# Side-chain changes in a minibinder against an SGNH hydrolase-type esterase

Target, an SGNH hydrolase-type esterase domain-containing protein from Pseudomonadota: MLECLILGDSIARGTGRAVNALYDPGCDVQAEQSASTERILAWQKPAKYYGTIIVAVGSNDAAGRRLSDRLARLRRGLATRKVVWLLPYARPQAYAVRSIAVRYGDRVIDLATFRSRDRVHPASYGDIANALFE

Starting design, an 85-residue minibinder: NYGDYRSMNAAELLAFLEDFRRENPDLSPPARRLINLIIQMLREQAAGTLKGAPTTPQEKADFLEQMRIMADELFDIVDEDRARQ

Predicted structure:
């Protein structure tokens, strides 16, 4: 049912756990705590085709032009019909991610509309999982 | 290039981009979406309605710098679009 990949940092990991608790089968997950966008760009992505890729990146990046360039490169490498970006709580990084999403017509879910535990992680990943598939 | 937008404050950048959008009604879909986003965010900041709006002087400076970076991206797209025509 969910032919999807959840890709990114610790937020992707938490989101993946919540999605896969609610759905069977859920999404494949490729996630690493504290991963920067540069780190994620270096990953070899799964060979499988996904109809949807959910991306949570930016929380472990310095804001600026380099982040925007790396996000654009990351997006160009995604072969899918639909991308959903989870915007980080940090606003400059959220704006950078949003600009790439808008450029490509991707979907955005802004984590800042959900209560945070520590200004980086959502307090409830279940709420994020529900927002993704409503 | 497109002038001195990188030295503009938020109100000046907003006015500049509004003029640019009006003067360029045939922007490509990516450029159209991006200029609309930047204008929307600058308007929301000015109106006090931006979610997660910057409140400290440093946060306001970071916000403006990010808007300038997004304008750079916009004009890169516009340049690429024009080069293909």
């Amino acid at each position: 049912m969910l032919e999807c990949l959840i890709l990114g940092d610790s937020i992707a990991r938490g989101t993946g756990r919540a999605v896969n608790a609610l759905y069977d089968p859920g999404c494949d997950v490729q996630a690493e705590q504290s991963a920067s966008t540069e780190r994620i760009l270096a990953w070899q992505k799964p060979a499988k085709y996904y109809g949807t890729i959910i991306v949570a990146v930016g929380s472990n990046d310095a804001a600026g032009r380099r982040l925007s360039d790396r996000l654009a490169r990351l997006r160009r490498g995604l072969a899918t019909r639909k991308v959903v970006w989870l915007l980080p709580y940090a606003r400059p990084q959220a704006y950078a991610v949003r600009s790439i999403a808008v450029r490509y017509g991707d979907r955005v879910i802004d984590l800042a509309t959900f209560r945070s535990r520590d200004r980086v992680h959502p307090a409830s990943y279940g709420d994020i999982a529900n927002a993704l598939f409503e | 290039n497109y002038g001195d937008y990188r030295s503009m404050n938020a109100a000046e950048l907003l006015a500049f981009l509004e003029d640019f959008r009006r003067e360029n009604p045939d922007l490509s879909p990516p450029a159209r979406r991006l200029i609309n986003l930047i204008i929307q965010m600058l308007r929301e900041q000015a109106a006090g309605t931006l979610k997660g709006a910057p409140t400290t002087p440093q946060e306001k400076a970071d916000f403006l710098e990010q808007m300038r970076i997004m304008a750079d991206e916009l004009f890169d797209i516009v340049d690429e679009d024009r080069a293909r025509q």

The site was a mostly helical surface of the target, centred on the stretch from Arg91 to Arg103 and bordered by Gly64, Arg65 and Ser68. It offered nonpolar patches at Tyr95 and Val102 among several positively charged arginines. The starting binder met it with its second helix, from Pro30 to Met41, and its third, from Phe63 to Glu80.

All structures and effects on binding described here were inferred by computation, not measured.

## 1. Gln66 to His

With Gln66 changed to His in its third helix, the binder was predicted to bind more weakly than the starting design. Glutamine had rested against the target's Tyr95 and Ala96, while histidine kept Tyr95 and traded Ala96 for Pro92. The ring gained no hydrogen bond and may have fitted less easily than a flexible chain. The change was dropped.

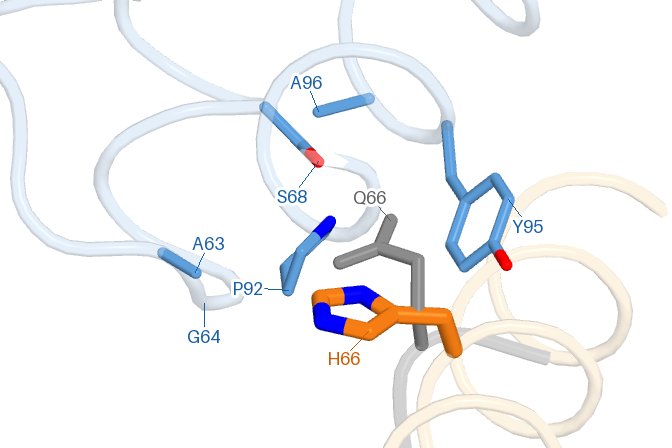
Binder Gln66 to His, with the old side chain in gray, the new one in orange and target residues, including Pro92, Tyr95 and Ala96, in blue. Dashes in these pictures mark polar contacts in a single prediction; a bond that most other predictions lack is treated as absent in the text.

## 2. Leu34 to Trp

Changing Leu34 to Trp in the binder's second helix gave a mutant predicted to bind far more weakly. Leucine had sat against the target's Ser99, and with tryptophan the binder could not be placed reliably. The large indole probably needed more room than this part of the interface allowed.

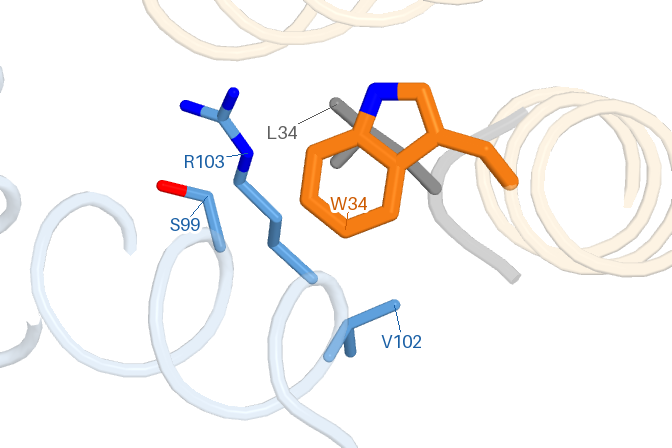
Binder Leu34 to Trp beside target Ser99, Val102 and Arg103.

## 3. Arg33 to Phe

The Arg33 to Phe mutant was predicted to bind much more weakly. From the binder's second helix, arginine had hydrogen-bonded to the backbone of the target's Val102 and Arg103 and lain against Val102 and Gly105. A phenyl ring cannot donate such bonds, which may explain why no dependable bound arrangement emerged.

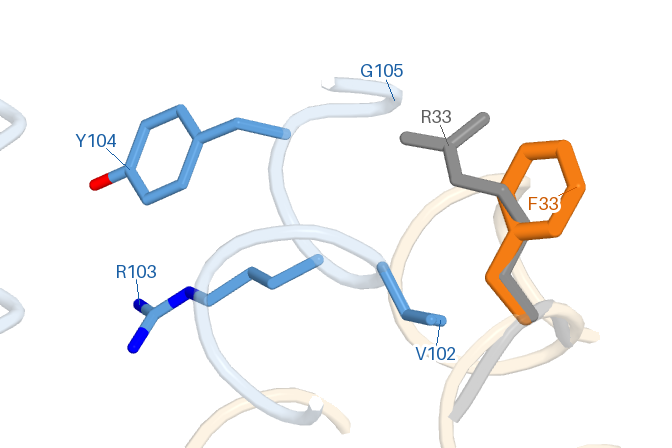
Binder Arg33 to Phe, laid onto the earlier design's pose, near target Val102, Arg103 and Gly105.

## 4. Arg33 to Glu

Predicted binding fell sharply when the binder's Arg33 was changed to Glu. The position of the mutant on the target was too uncertain to assign contacts. Arginine most likely donated its hydrogen bonds to backbone carbonyl oxygens, which a negatively charged acceptor would suit poorly. The starting design remained the running best.

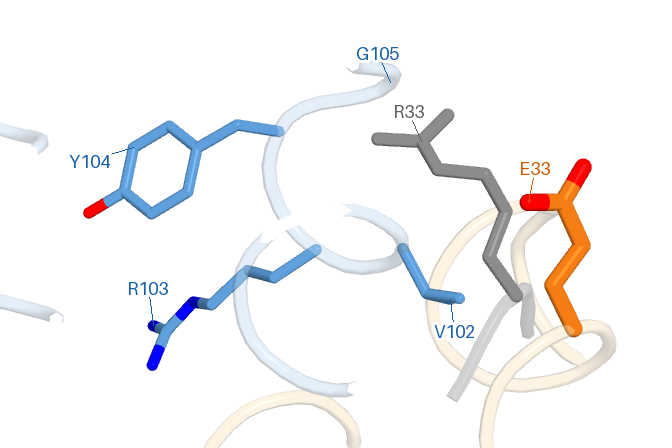
Binder Arg33 to Glu with the target segment from Val102 to Gly105.

## 5. Glu73 to Met

With Glu73 changed to Met in its third helix, the binder was predicted to bind more tightly. Glutamate had formed hydrogen bonds with the target's Ser68 and Ser99, and methionine gave these up to settle against Ile100. Partly burying a carboxylate strips away its water, a cost those bonds may not have repaid, whereas a flexible nonpolar chain is a natural partner for isoleucine. This mutant became the running best.

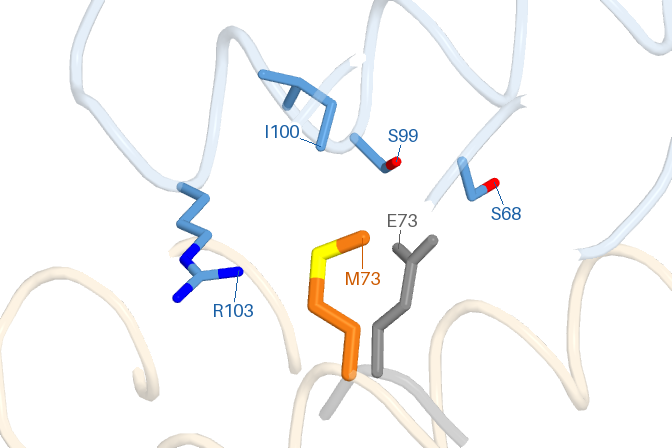
Binder Glu73 to Met among target Ser68, Ser99, Ile100 and Arg103.

## 6. Arg33 to Trp

Changing the binder's Arg33 to Trp produced a mutant predicted to bind far more weakly than the running best. Tryptophan still touched the target's Val102 and Gly105, but the backbone hydrogen bonds disappeared, and binder Leu37 lost its contact with target Ser99. Covering the same surface was apparently no substitute for bonding to it.

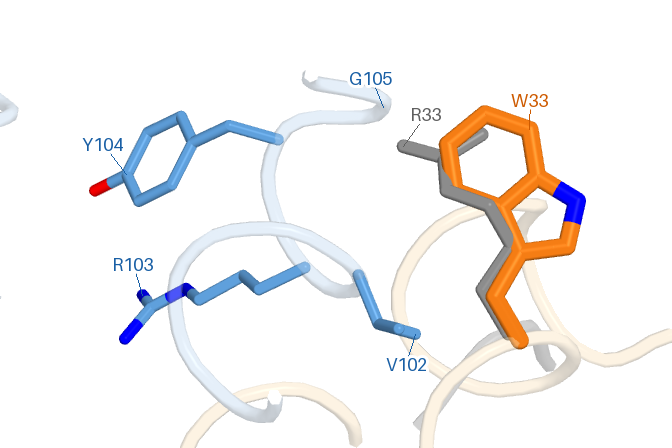
Binder Arg33 to Trp next to target Val102, Arg103 and Gly105.

## 7. Gln66 to Glu

The Gln66 to Glu mutant was predicted to bind more tightly. Where the binder's glutamine had only leaned on the target's Tyr95 and Ala96, glutamate lay against Pro92 and Tyr95 and hydrogen-bonded to the backbone of Gly64. The two side chains are nearly the same shape, so the gain plausibly came from the carboxylate being a stronger acceptor for a backbone NH. Elsewhere, binder Asp72 lost its close packing with target Arg65. Glu66 was carried forward alongside Met73.

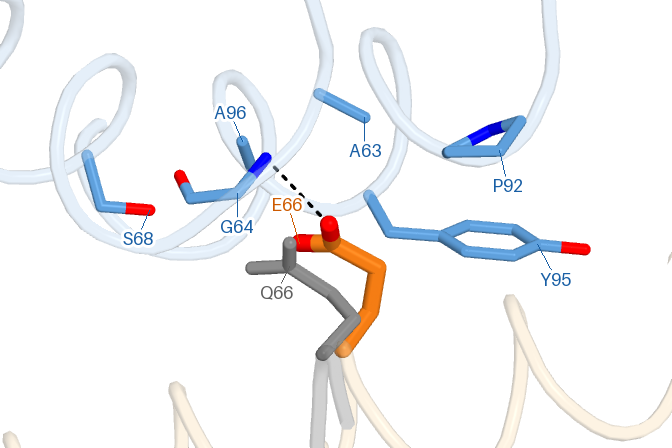
Binder Gln66 to Glu near target Gly64, Pro92, Tyr95 and Ala96.

## 8. Glu66 to Leu

When Glu66 was changed to Leu, the binder was predicted to bind much more weakly. Leucine contacted the target's Tyr95 and Ala96 but gave up Pro92 and the bond to Gly64. Binder Leu50 and the backbone of Lys51 made new contacts with target Tyr95 without rescuing the mutant. This suggested that position 66 needed its polar tip more than added hydrophobic surface.

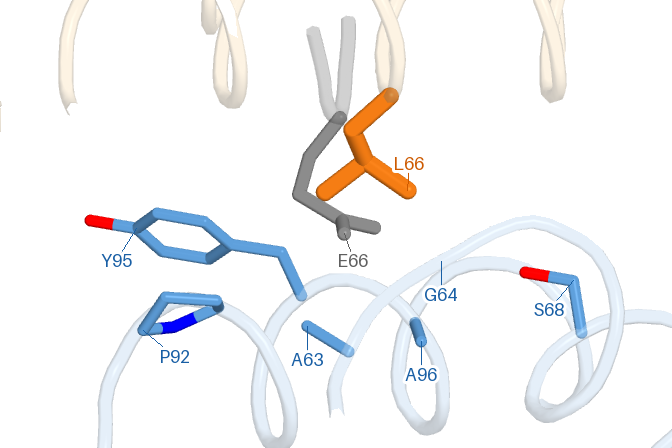
Binder Glu66 to Leu with target Gly64, Pro92, Tyr95 and Ala96.

## 9. Gly52 to Tyr

Changing Gly52 to Tyr, in a binder loop, gave a mutant predicted to bind more tightly. Glycine had only grazed the target's Arg91 and Tyr95. Tyrosine reached target Ala112, resting on it and hydrogen-bonding to its backbone. The ring and its hydroxyl probably extended the interface from a position that had contributed little. The running best now carried Tyr52, Glu66 and Met73.

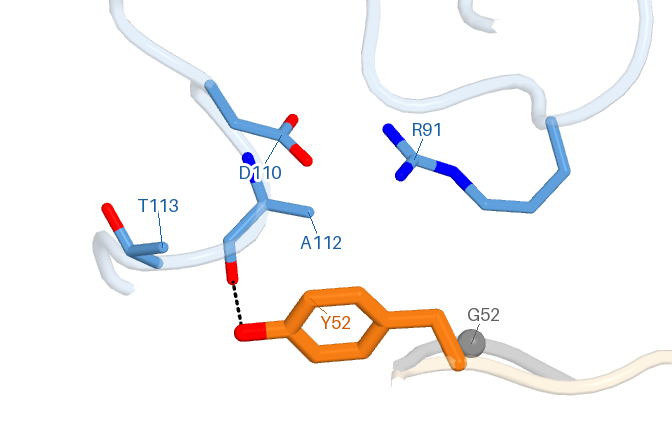
Binder Gly52 to Tyr beside target Arg91, Asp110, Ala112 and Thr113.

## 10. Arg33 to Leu

Far weaker binding was predicted after the binder's Arg33 was changed to Leu. The shorter, nonpolar side chain scarcely reached the target's Val102 and could not bond to the backbone there or at Arg103. Binder Pro30 also parted from target Arg103, hinting that the binder's arginine helped hold this end of the second helix in place.

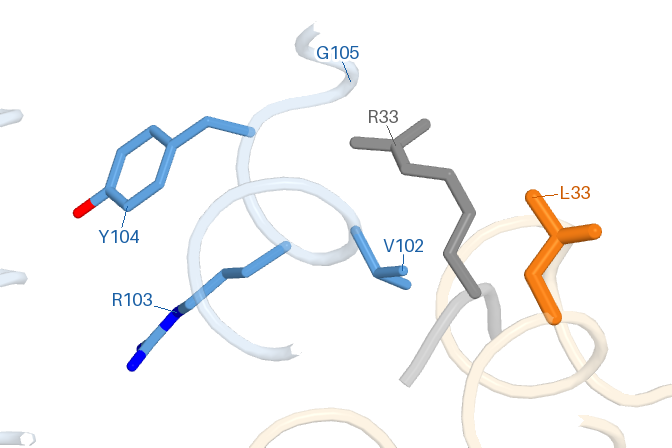
Binder Arg33 to Leu near target Val102 and Arg103.

## 11. Leu37 to Asp

The Leu37 to Asp mutant was predicted to bind far more weakly. This leucine, on the binder's second helix, had nestled against the target's Arg98 and Val102, and without it no trustworthy complex was obtained. Although aspartate can pair with arginine, the position seemed to need a nonpolar group to cover the valine and perhaps the hydrocarbon part of Arg98.

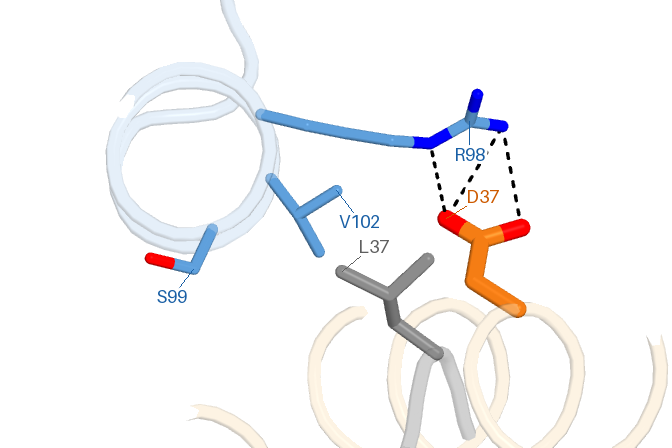
Binder Leu37 to Asp with target Arg98, Ser99 and Val102.

## 12. Arg33 to Tyr

With Arg33 changed to Tyr, the binder was predicted to bind much more weakly. Its placement became unreliable, so the new contacts were unknown. Tyrosine can donate a hydrogen bond, but a hydroxyl on a rigid ring presumably could not reproduce arginine's hold on the backbone of target Val102 and Arg103.

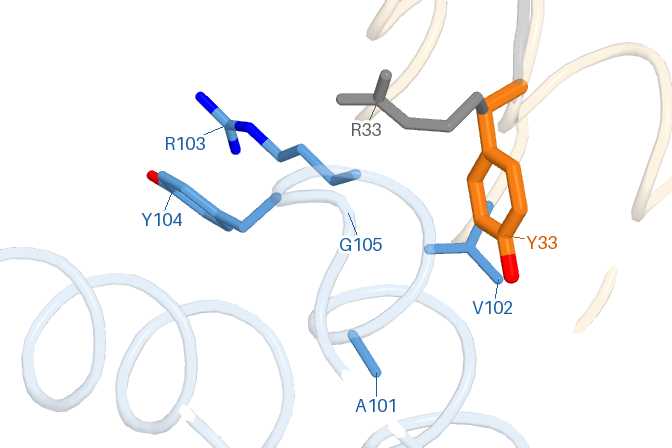
Binder Arg33 to Tyr, laid onto the earlier design's pose, with target Ala101 through Gly105.

## 13. Asp72 to Ile

Changing Asp72 to Ile in the binder's third helix left predicted binding about the same. Aspartate had both touched the target's Arg65 and formed a salt bridge with it, while isoleucine kept only the packing. The charge pair may have been worth little, as is common when water competes for both partners. The running best kept Asp72.

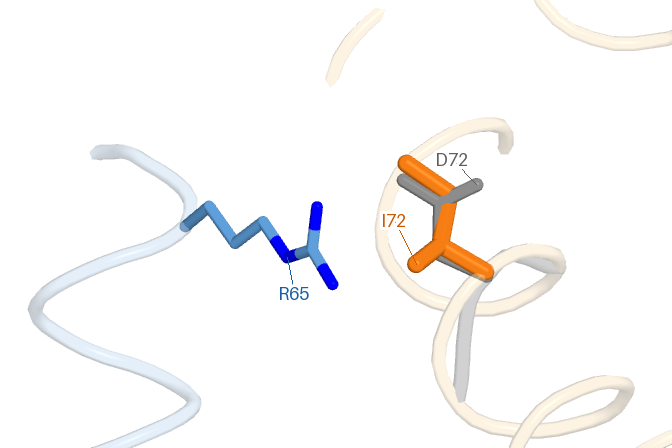
Binder Asp72 to Ile beside target Arg65.

## 14. Arg33 to Glu

Arg33 to Glu, now made in the binder carrying Tyr52, Glu66 and Met73, gave a mutant predicted to bind far more weakly. Glutamate lost arginine's backbone bonds and only brushed the target's Val102. Binder Pro30 and Leu37 came away from target Arg103 and Val102, respectively, and Tyr52 lost its bond to target Ala112. New contacts from binder Leu34, Lys51 and Met73 did not compensate, so the improved design still appeared to depend on Arg33.

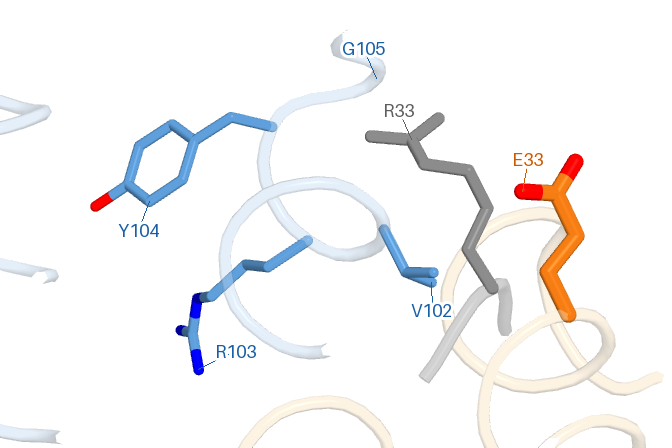
Binder Arg33 to Glu alongside target Val102, Arg103, Tyr104 and Gly105.

## 15. Asp76 to Glu

The Asp76 to Glu mutant was predicted to bind about as tightly as the running best. In that design, this aspartate on the binder's third helix had no lasting contact with the target. The longer glutamate formed a salt bridge with target Arg65, while binder Met67 and Met73 lost touch with target Tyr95 and Arg103, respectively. The bridge may have added little or been offset by those losses, and the change was not kept.

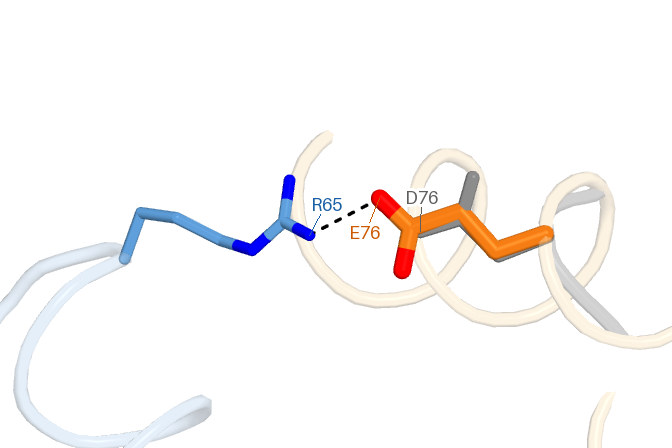
Binder Asp76 to Glu near target Arg65.

## 16. Phe63 to Val

A large loss of binding was predicted for Phe63 to Val in the binder's third helix. Phenylalanine had lain against the target's Tyr95. With valine the binder shifted, and the smaller residue touched Arg91 and Pro92 as well as Tyr95. Binder Met41, Gln45 and Tyr52 found new contacts, but Pro30 left target Arg103, and Arg33 lost both its bond and its packing with target Val102. The aromatic ring may therefore have helped seat the whole binder.

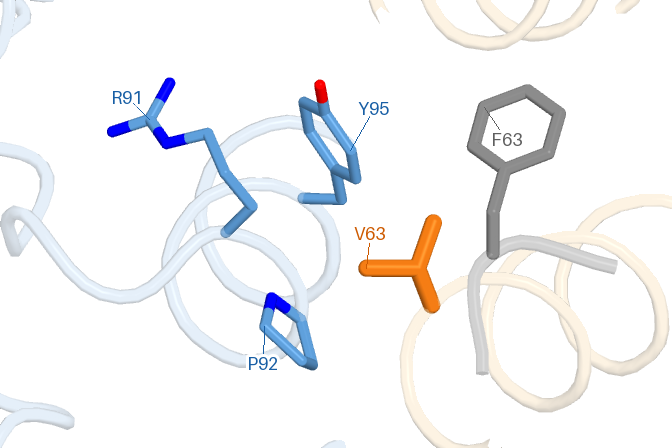
Binder Phe63 to Val with target Arg91, Pro92 and Tyr95.

## 17. Asp72 to Ala

Predicted binding was essentially unchanged when the binder's Asp72 was changed to Ala. Alanine gave up both the salt bridge and the packing with target Arg65 and made no consistent contact of its own. Together with the isoleucine mutant, this suggested that position 72 contributed little. Aspartate stayed in the running best.

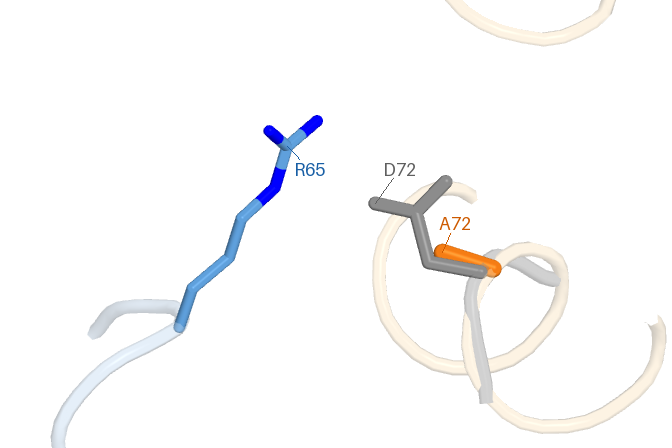
Binder Asp72 to Ala next to target Arg65.

## 18. Glu66 to Asp

With Glu66 changed to Asp, the binder was predicted to bind far more weakly. Glutamate had bonded to the backbone of target Gly64 while touching Pro92 and Tyr95, but the mutant had no well-defined position on the target. Aspartate carries the same charge on a chain one carbon shorter, so reach probably mattered as well as charge. Glu66 was retained.

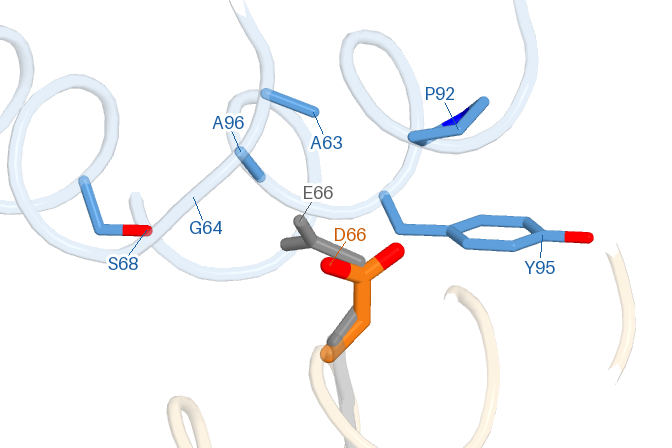
Binder Glu66 to Asp near target Gly64, Pro92 and Tyr95.

## The final design and what the target favored

The best design overall combined Gly52 to Tyr, Gln66 to Glu and Glu73 to Met. It was predicted to bind far more tightly than the starting design, and its interface was modelled with confidence.

Final design: NYGDYRSMNAAELLAFLEDFRRENPDLSPPARRLINLIIQMLREQAAGTLKYAPTTPQEKADFLEEMRIMADMLFDIVDEDRARQ

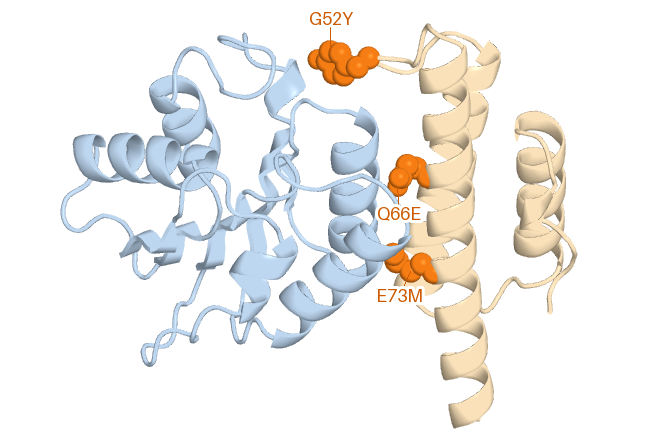
The whole final complex, with the target in pale blue, the binder in pale orange and the side chains that differ from the start as orange spheres.

The predictions favored a binder that combined nonpolar packing on the target's central helix with hydrogen bonds to the surrounding backbone. Those bonds called for arginine at binder position 33 to engage target Val102 and Arg103, glutamate at 66 to reach Gly64, and tyrosine at 52 to reach Ala112. For packing, the predictions preferred leucine at binder position 34 against target Ser99, leucine at 37 against Arg98 and Val102, phenylalanine at 63 against Tyr95, and methionine at 73 against Ile100, although each was compared with only one alternative.

They disfavored aromatic, aliphatic or acidic replacements for binder Arg33, a shorter or uncharged side chain at 66, a bulky ring at 34, a small residue at 63, and carboxylates at 37 or 73. Salt bridges from binder positions 72 and 76 to target Arg65 made little difference to predicted binding. Despite the site's arginines, the modelled gain from adding negative charge came where a carboxylate could reach the target's backbone.